The target is sulfite reductase.

Target sequence: MDKEELKKAIYQLIEQSAGKKKYKQADVIKHFRQQGIPDAETKAAIRELIDAGDLIYTYFGGSYIELGEKRKGA

Starting minibinder: SREVRQLITDMRAILAEARKSGVVEKLKAIGEEDMAAKIAGLQTRLRTYTAQLVARPDDEGPEGRKLFQDTNMALDDYEAAVEDAAKKLNQ

All structures and outcomes here come from computational prediction, not from measurements in the lab.

The first mutant combines Q69W, M73F and E79D, and is predicted to diminish binding sharply. In the parent (the best design so far), binder Gln69 hydrogen-bonds to the backbone of target Tyr57. Tryptophan gives up that bond and lies against target Ile50 and Asp51. Binder Phe73 trades target Ile50 for Gln25, while the shorter Asp79 loses the salt bridge to target Lys24. The lost polar contacts may be the cost, but the three effects can't be separated.

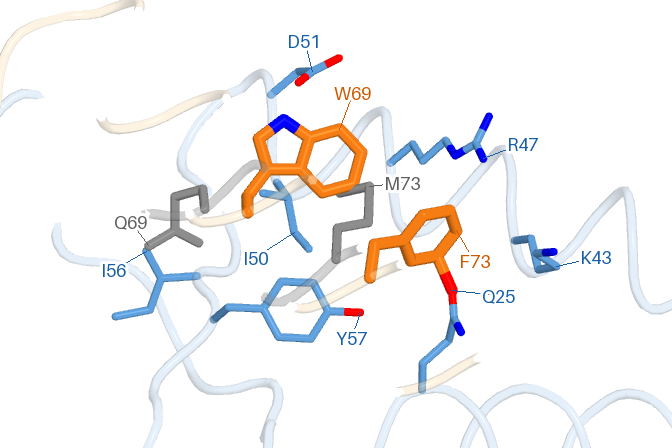
M73F and Q69W near target Gln25, Ile50 and Tyr57, with old side chains gray, new ones orange and target residues blue. Throughout, dashed lines are the polar contacts of just the one model drawn; some don't hold up in repeat predictions, and the text doesn't count them.

F68V with D76Q is predicted to diminish binding. The small valine no longer reaches target Tyr59. Binder Gln76 keeps aspartate's hydrogen bond to the backbone of target Gln25, but loses the one to target Tyr57, along with the negative charge.

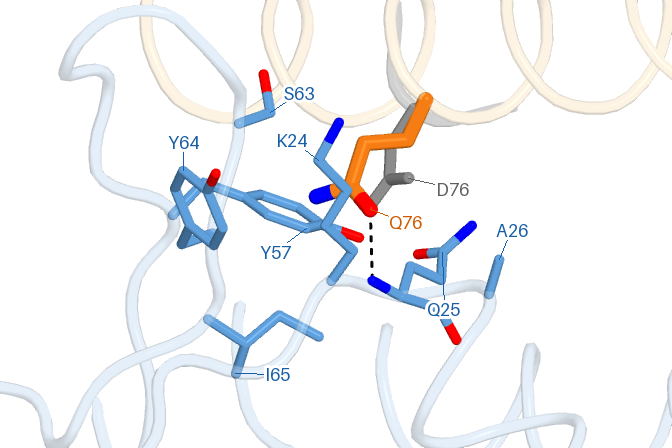
D76Q beside target Gln25, Tyr57 and Ser63.

On its own, N72I is predicted to diminish binding. Binder Asn72 rests against target Tyr57 and hydrogen-bonds to target Ser63. Isoleucine touches target Tyr57 and Tyr59, but its side chain cannot form that bond, and binder Asp76, a helical turn away, loses its hydrogen bonds too. A compact polar residue seems to fit this spot better.

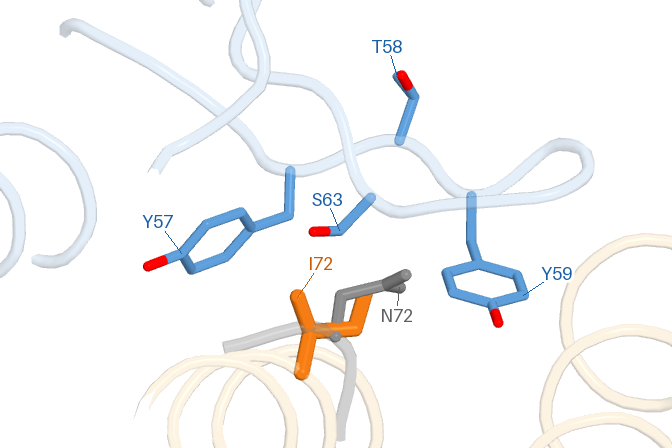
N72I with target Tyr57, Tyr59 and Ser63.

F68L leaves predicted binding essentially unchanged, so the parent stays. Leucine lacks the phenylalanine's steady contact with target Tyr59, which suggests that this particular aromatic contact is dispensable.

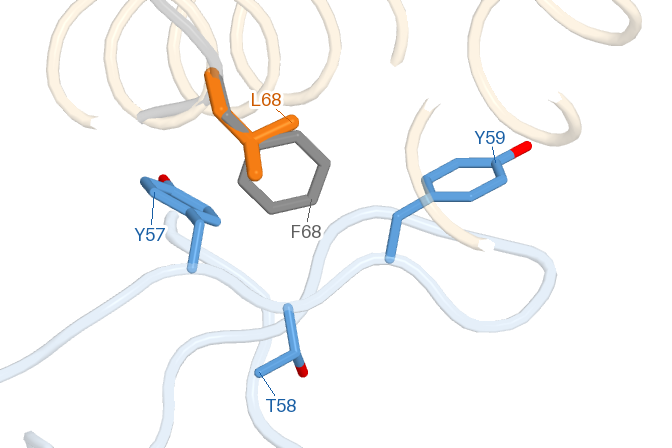
F68L next to target Tyr57, Thr58 and Tyr59.

Pairing F68Y with Q69D is expected to diminish binding. Binder Tyr68 gains a hydrogen bond to the backbone of target Tyr59, while binder Glu3 loses its own. Asp69 on the binder, shorter than glutamine and lacking its amide donor, drops the bond to the backbone of target Tyr57. A new salt bridge from binder Asp70 to target Arg47 apparently doesn't compensate.

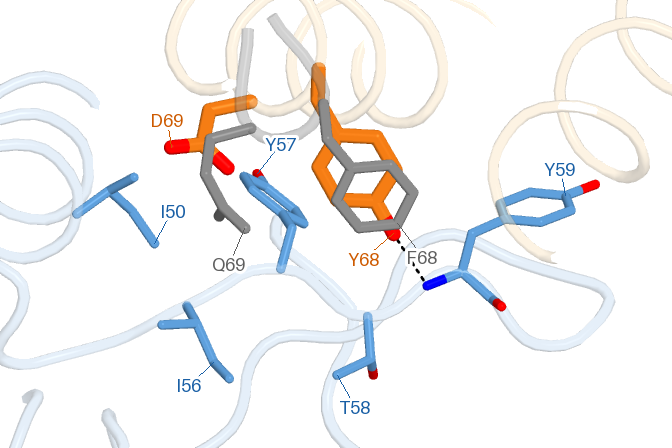
Q69D and F68Y alongside target Ile50, Tyr57 and Tyr59.

D76H makes little difference to predicted binding and isn't kept. Histidine still sits against target Gln25 and Tyr57, but hydrogen-bonds to target Ser63 instead. Binder Glu79 loses its salt bridge to target Lys24, while binder Gln6 gains a bond to the backbone of target Gly61. The gains and losses may roughly cancel.

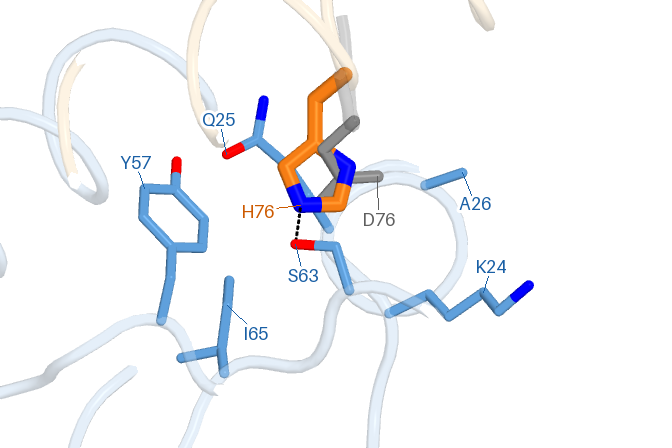
D76H among target Gln25, Tyr57 and Ser63.

D76E is predicted to boost binding, and this mutant becomes the parent. Glutamate keeps the bond to the backbone of target Gln25 and, though it leaves target Tyr57, adds a salt bridge to target Lys24. The extra methylene probably helps the carboxylate reach that lysine.

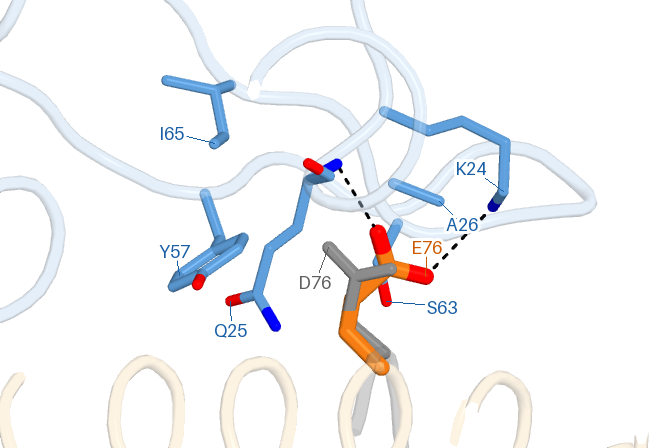
D76E with target Lys24, Gln25 and Ser63.

Together, F68V, M73V and E76R are predicted to diminish binding severely. The mutant can't be placed reliably on the target, so only the parent's contacts offer clues. Arginine would put a positive charge where glutamate pairs with target Lys24, and the valines would offer less surface to target Tyr59, Arg47 and Tyr57.

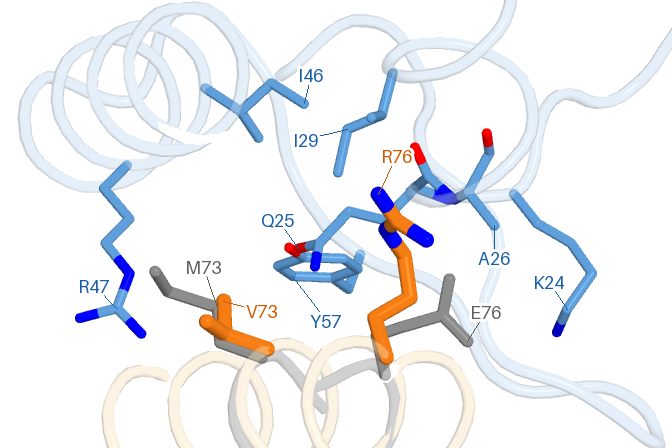
E76R and M73V laid onto the parent's pose, near target Lys24, Gln25, Arg47 and Tyr57.

The mutant carrying L7D, E76P and E79L is also predicted to diminish binding greatly, and its position on the target is uncertain. Aspartate puts a charge where binder Leu7 meets the ring of target Tyr59. Proline removes the acid facing target Lys24 and may distort the binder's fourth helix. Binder Glu79 only grazes that lysine in this parent, making its replacement a less likely cause.

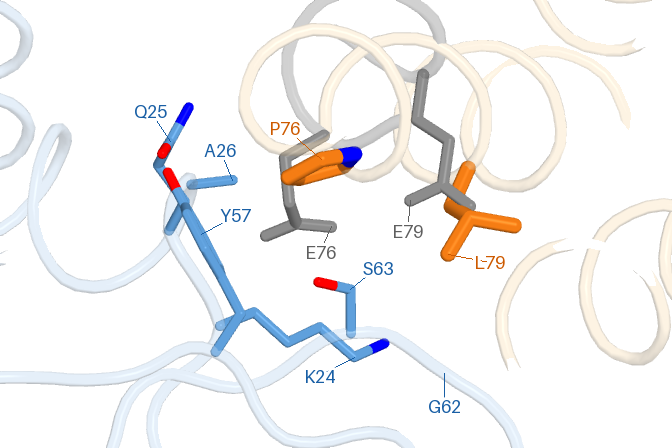
E76P and E79L with target Lys24, Gln25 and Ser63.

Combining L7I, D10A and Q69W diminishes predicted binding. Binder Ile7 and Ala10 both still touch target Tyr59, but alanine cannot make aspartate's hydrogen bond to it. Tryptophan again forfeits the bond to the backbone of target Tyr57. Nonpolar contact seems a poor replacement for these bonds, though neither loss is tested alone.

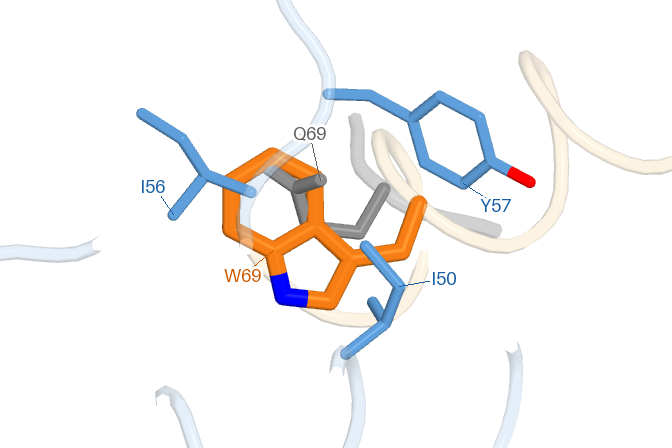
Q69W beside target Ile50, Ile56 and Tyr57.

With Q6H, F68W and D77T, binding is predicted to diminish steeply. Binder His6 stays against target Tyr59, and binder Trp68 adds a hydrogen bond to the backbone of target Tyr57. The clearest loss is at binder Asp77, which in this parent forms salt bridges with target Lys43 and Arg47. Neutral threonine contacts only the lysine, through a hydrogen bond and packing. Removing an acid from this basic patch is a plausible cause, although the other substitutions may contribute.

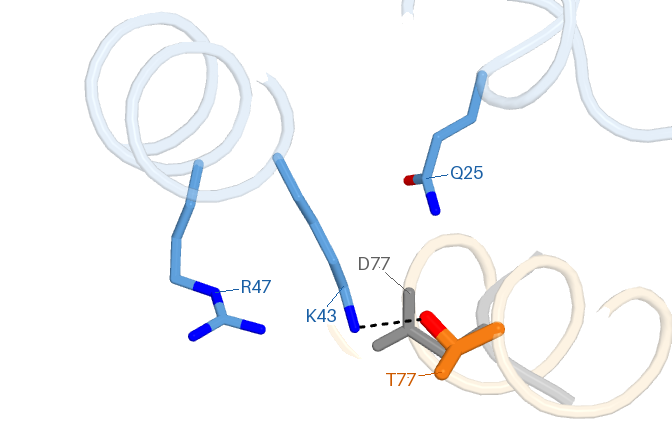
D77T near target Gln25, Lys43 and Arg47.

The single substitution N72M is predicted to diminish binding. Methionine spreads across target Tyr57, Tyr59 and Ser63, but loses asparagine's hydrogen bond to the serine. Binder Glu76 also loses its salt bridge to target Lys24 and its bond to the target's Gln25 backbone. As with isoleucine, a hydrophobic side chain here appears to unsettle the neighboring polar contacts.

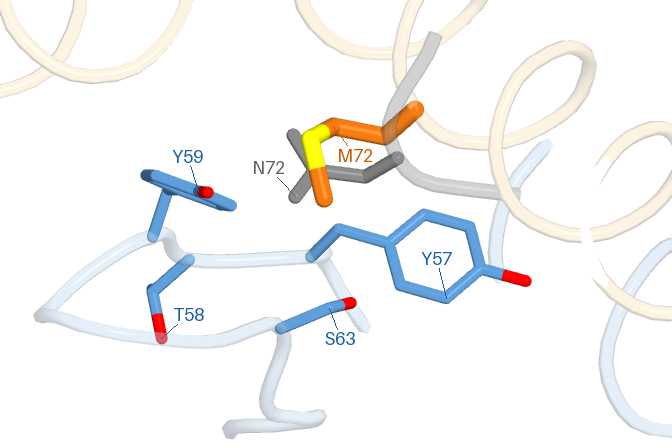
N72M against target Tyr57, Tyr59 and Ser63.

E3Q, M73F and E76D together are predicted to boost binding, and all three are carried forward. Binder Gln3 keeps the bond to the backbone of target Tyr59 and adds contact with target Phe60. Binder Phe73 exchanges target Ile50 for Lys43 while staying against target Arg47 and Tyr57, a reasonable setting for a ring that can pack with both basic and aromatic side chains. Binder Asp76 regains its bond to target Tyr57 and now reaches target Lys24 as well, so that salt bridge doesn't require glutamate. No single substitution can take the credit, and M73F fares very differently here than in the first mutant's combination.

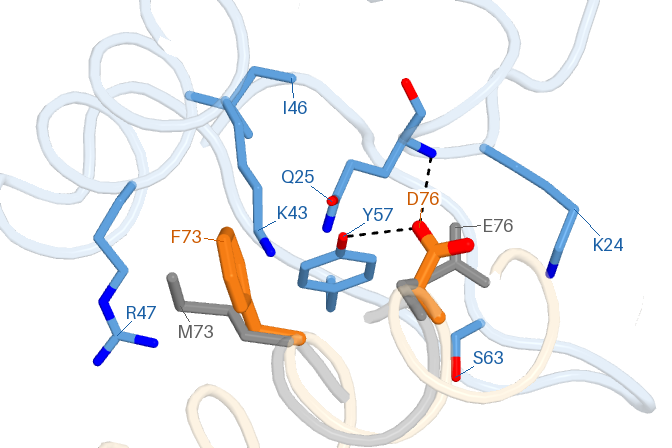
E76D and M73F among target Lys24, Gln25, Lys43, Arg47 and Tyr57.

Introducing Q3V, N72M and F73I is expected to diminish binding markedly. Valine loses the bond to the backbone of target Tyr59 and the contact with target Phe60. Methionine bonds to target Ser63 through backbone rather than a side-chain amide, and isoleucine no longer reaches target Lys43. Each could contribute to the drop.

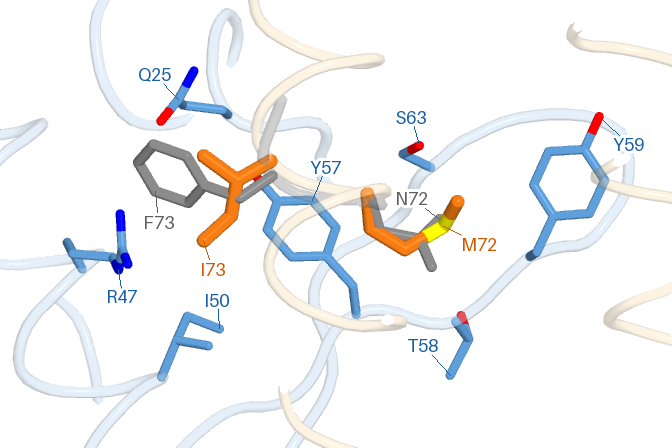
N72M and F73I with target Arg47, Tyr57, Tyr59 and Ser63.

Predicted binding holds about steady with Y49F, and the parent is retained. This position lies on the binder's third helix, where neither ring makes lasting contact with the target.

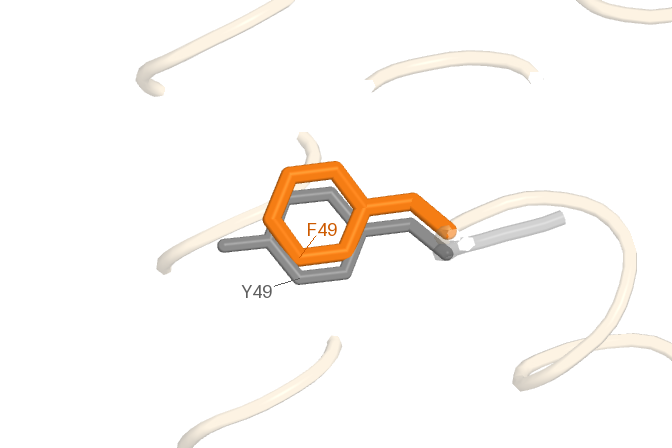
Y49F, with no target residue close enough to draw.

F68I plus L75M is predicted to diminish binding. Binder position 68 loses contact with target Tyr59 as binder Met75 settles against it, and binder Gln3 shifts from target Phe60 to the same tyrosine. Since F68L loses that position 68 contact with little effect, the contacts don't clearly explain this result.

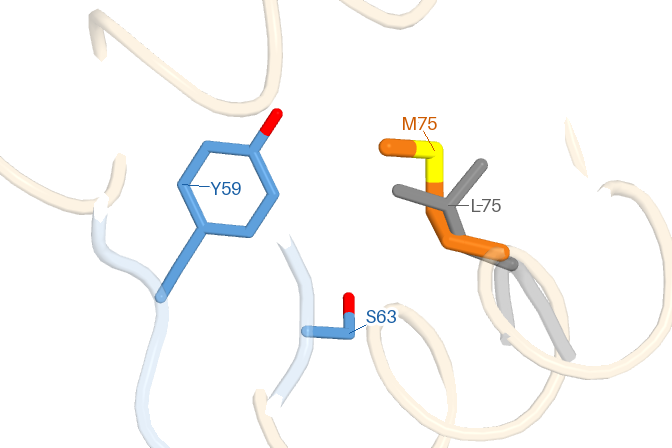
L75M next to target Tyr59 and Ser63.

T50L with E79L is predicted to boost binding, and both substitutions are kept. Neither leucine steadily touches the target, and binder Glu79's salt bridge to target Lys24 disappears, while binder Phe73 gains contact with target Gln25. That leaves the improvement largely unexplained. Leucine favors helices and might stabilize the binder, and binder Asp76 still pairs with the lysine, perhaps making a second acid unnecessary.

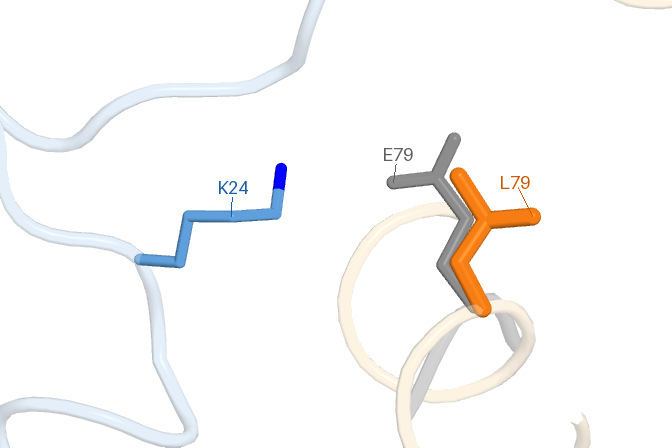
E79L near target Lys24.

That mutant is the best design overall, predicted to bind far better than the start. Its net substitutions are E3Q, T50L, M73F and E79L, with position 76 back at aspartate.

Final sequence: SRQVRQLITDMRAILAEARKSGVVEKLKAIGEEDMAAKIAGLQTRLRTYLAQLVARPDDEGPEGRKLFQDTNFALDDYLAAVEDAAKKLNQ

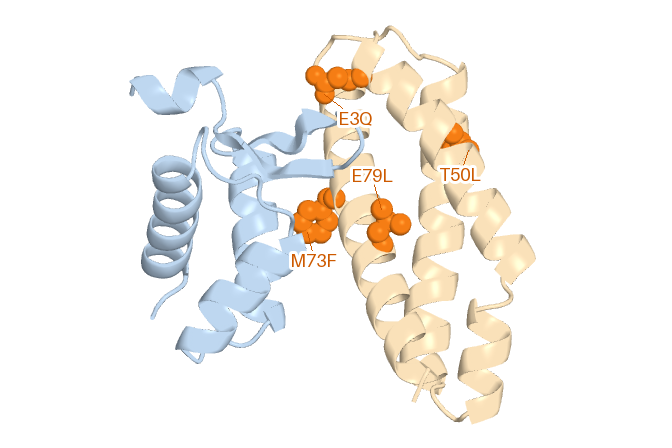
The whole final complex, with the target pale blue, the binder pale orange and side chains that differ from the start as orange spheres.

The predictions favor a binder whose fourth helix supplies well-placed polar side chains. These are Gln69 for the backbone of target Tyr57, Asn72 for target Ser63, an acid at 76 for target Lys24 and Gln25, and Asp77 for target Lys43. Single substitutions support the choices at 72 and 76, where histidine is also tolerated at the latter, while the evidence for 69 and 77 comes from combinations. Among them, binder position 73 suits a large nonpolar residue, phenylalanine in the best design, lying against target Arg47 and Tyr57.

On the binder's first helix, the favored arrangement has Gln3, Gln6, Leu7 and Asp10 gathered around target Tyr59, with hydrogen bonds from positions 3 and 10. Binder position 68 tolerates leucine, and 79 need not be acidic. The predictions argue against hydrophobic replacements for binder Asn72 and, less directly, against tryptophan or aspartate at 69, arginine or proline at 76, beta-branched residues at 68 or 73, aspartate at 7 and removal of the acid at 77.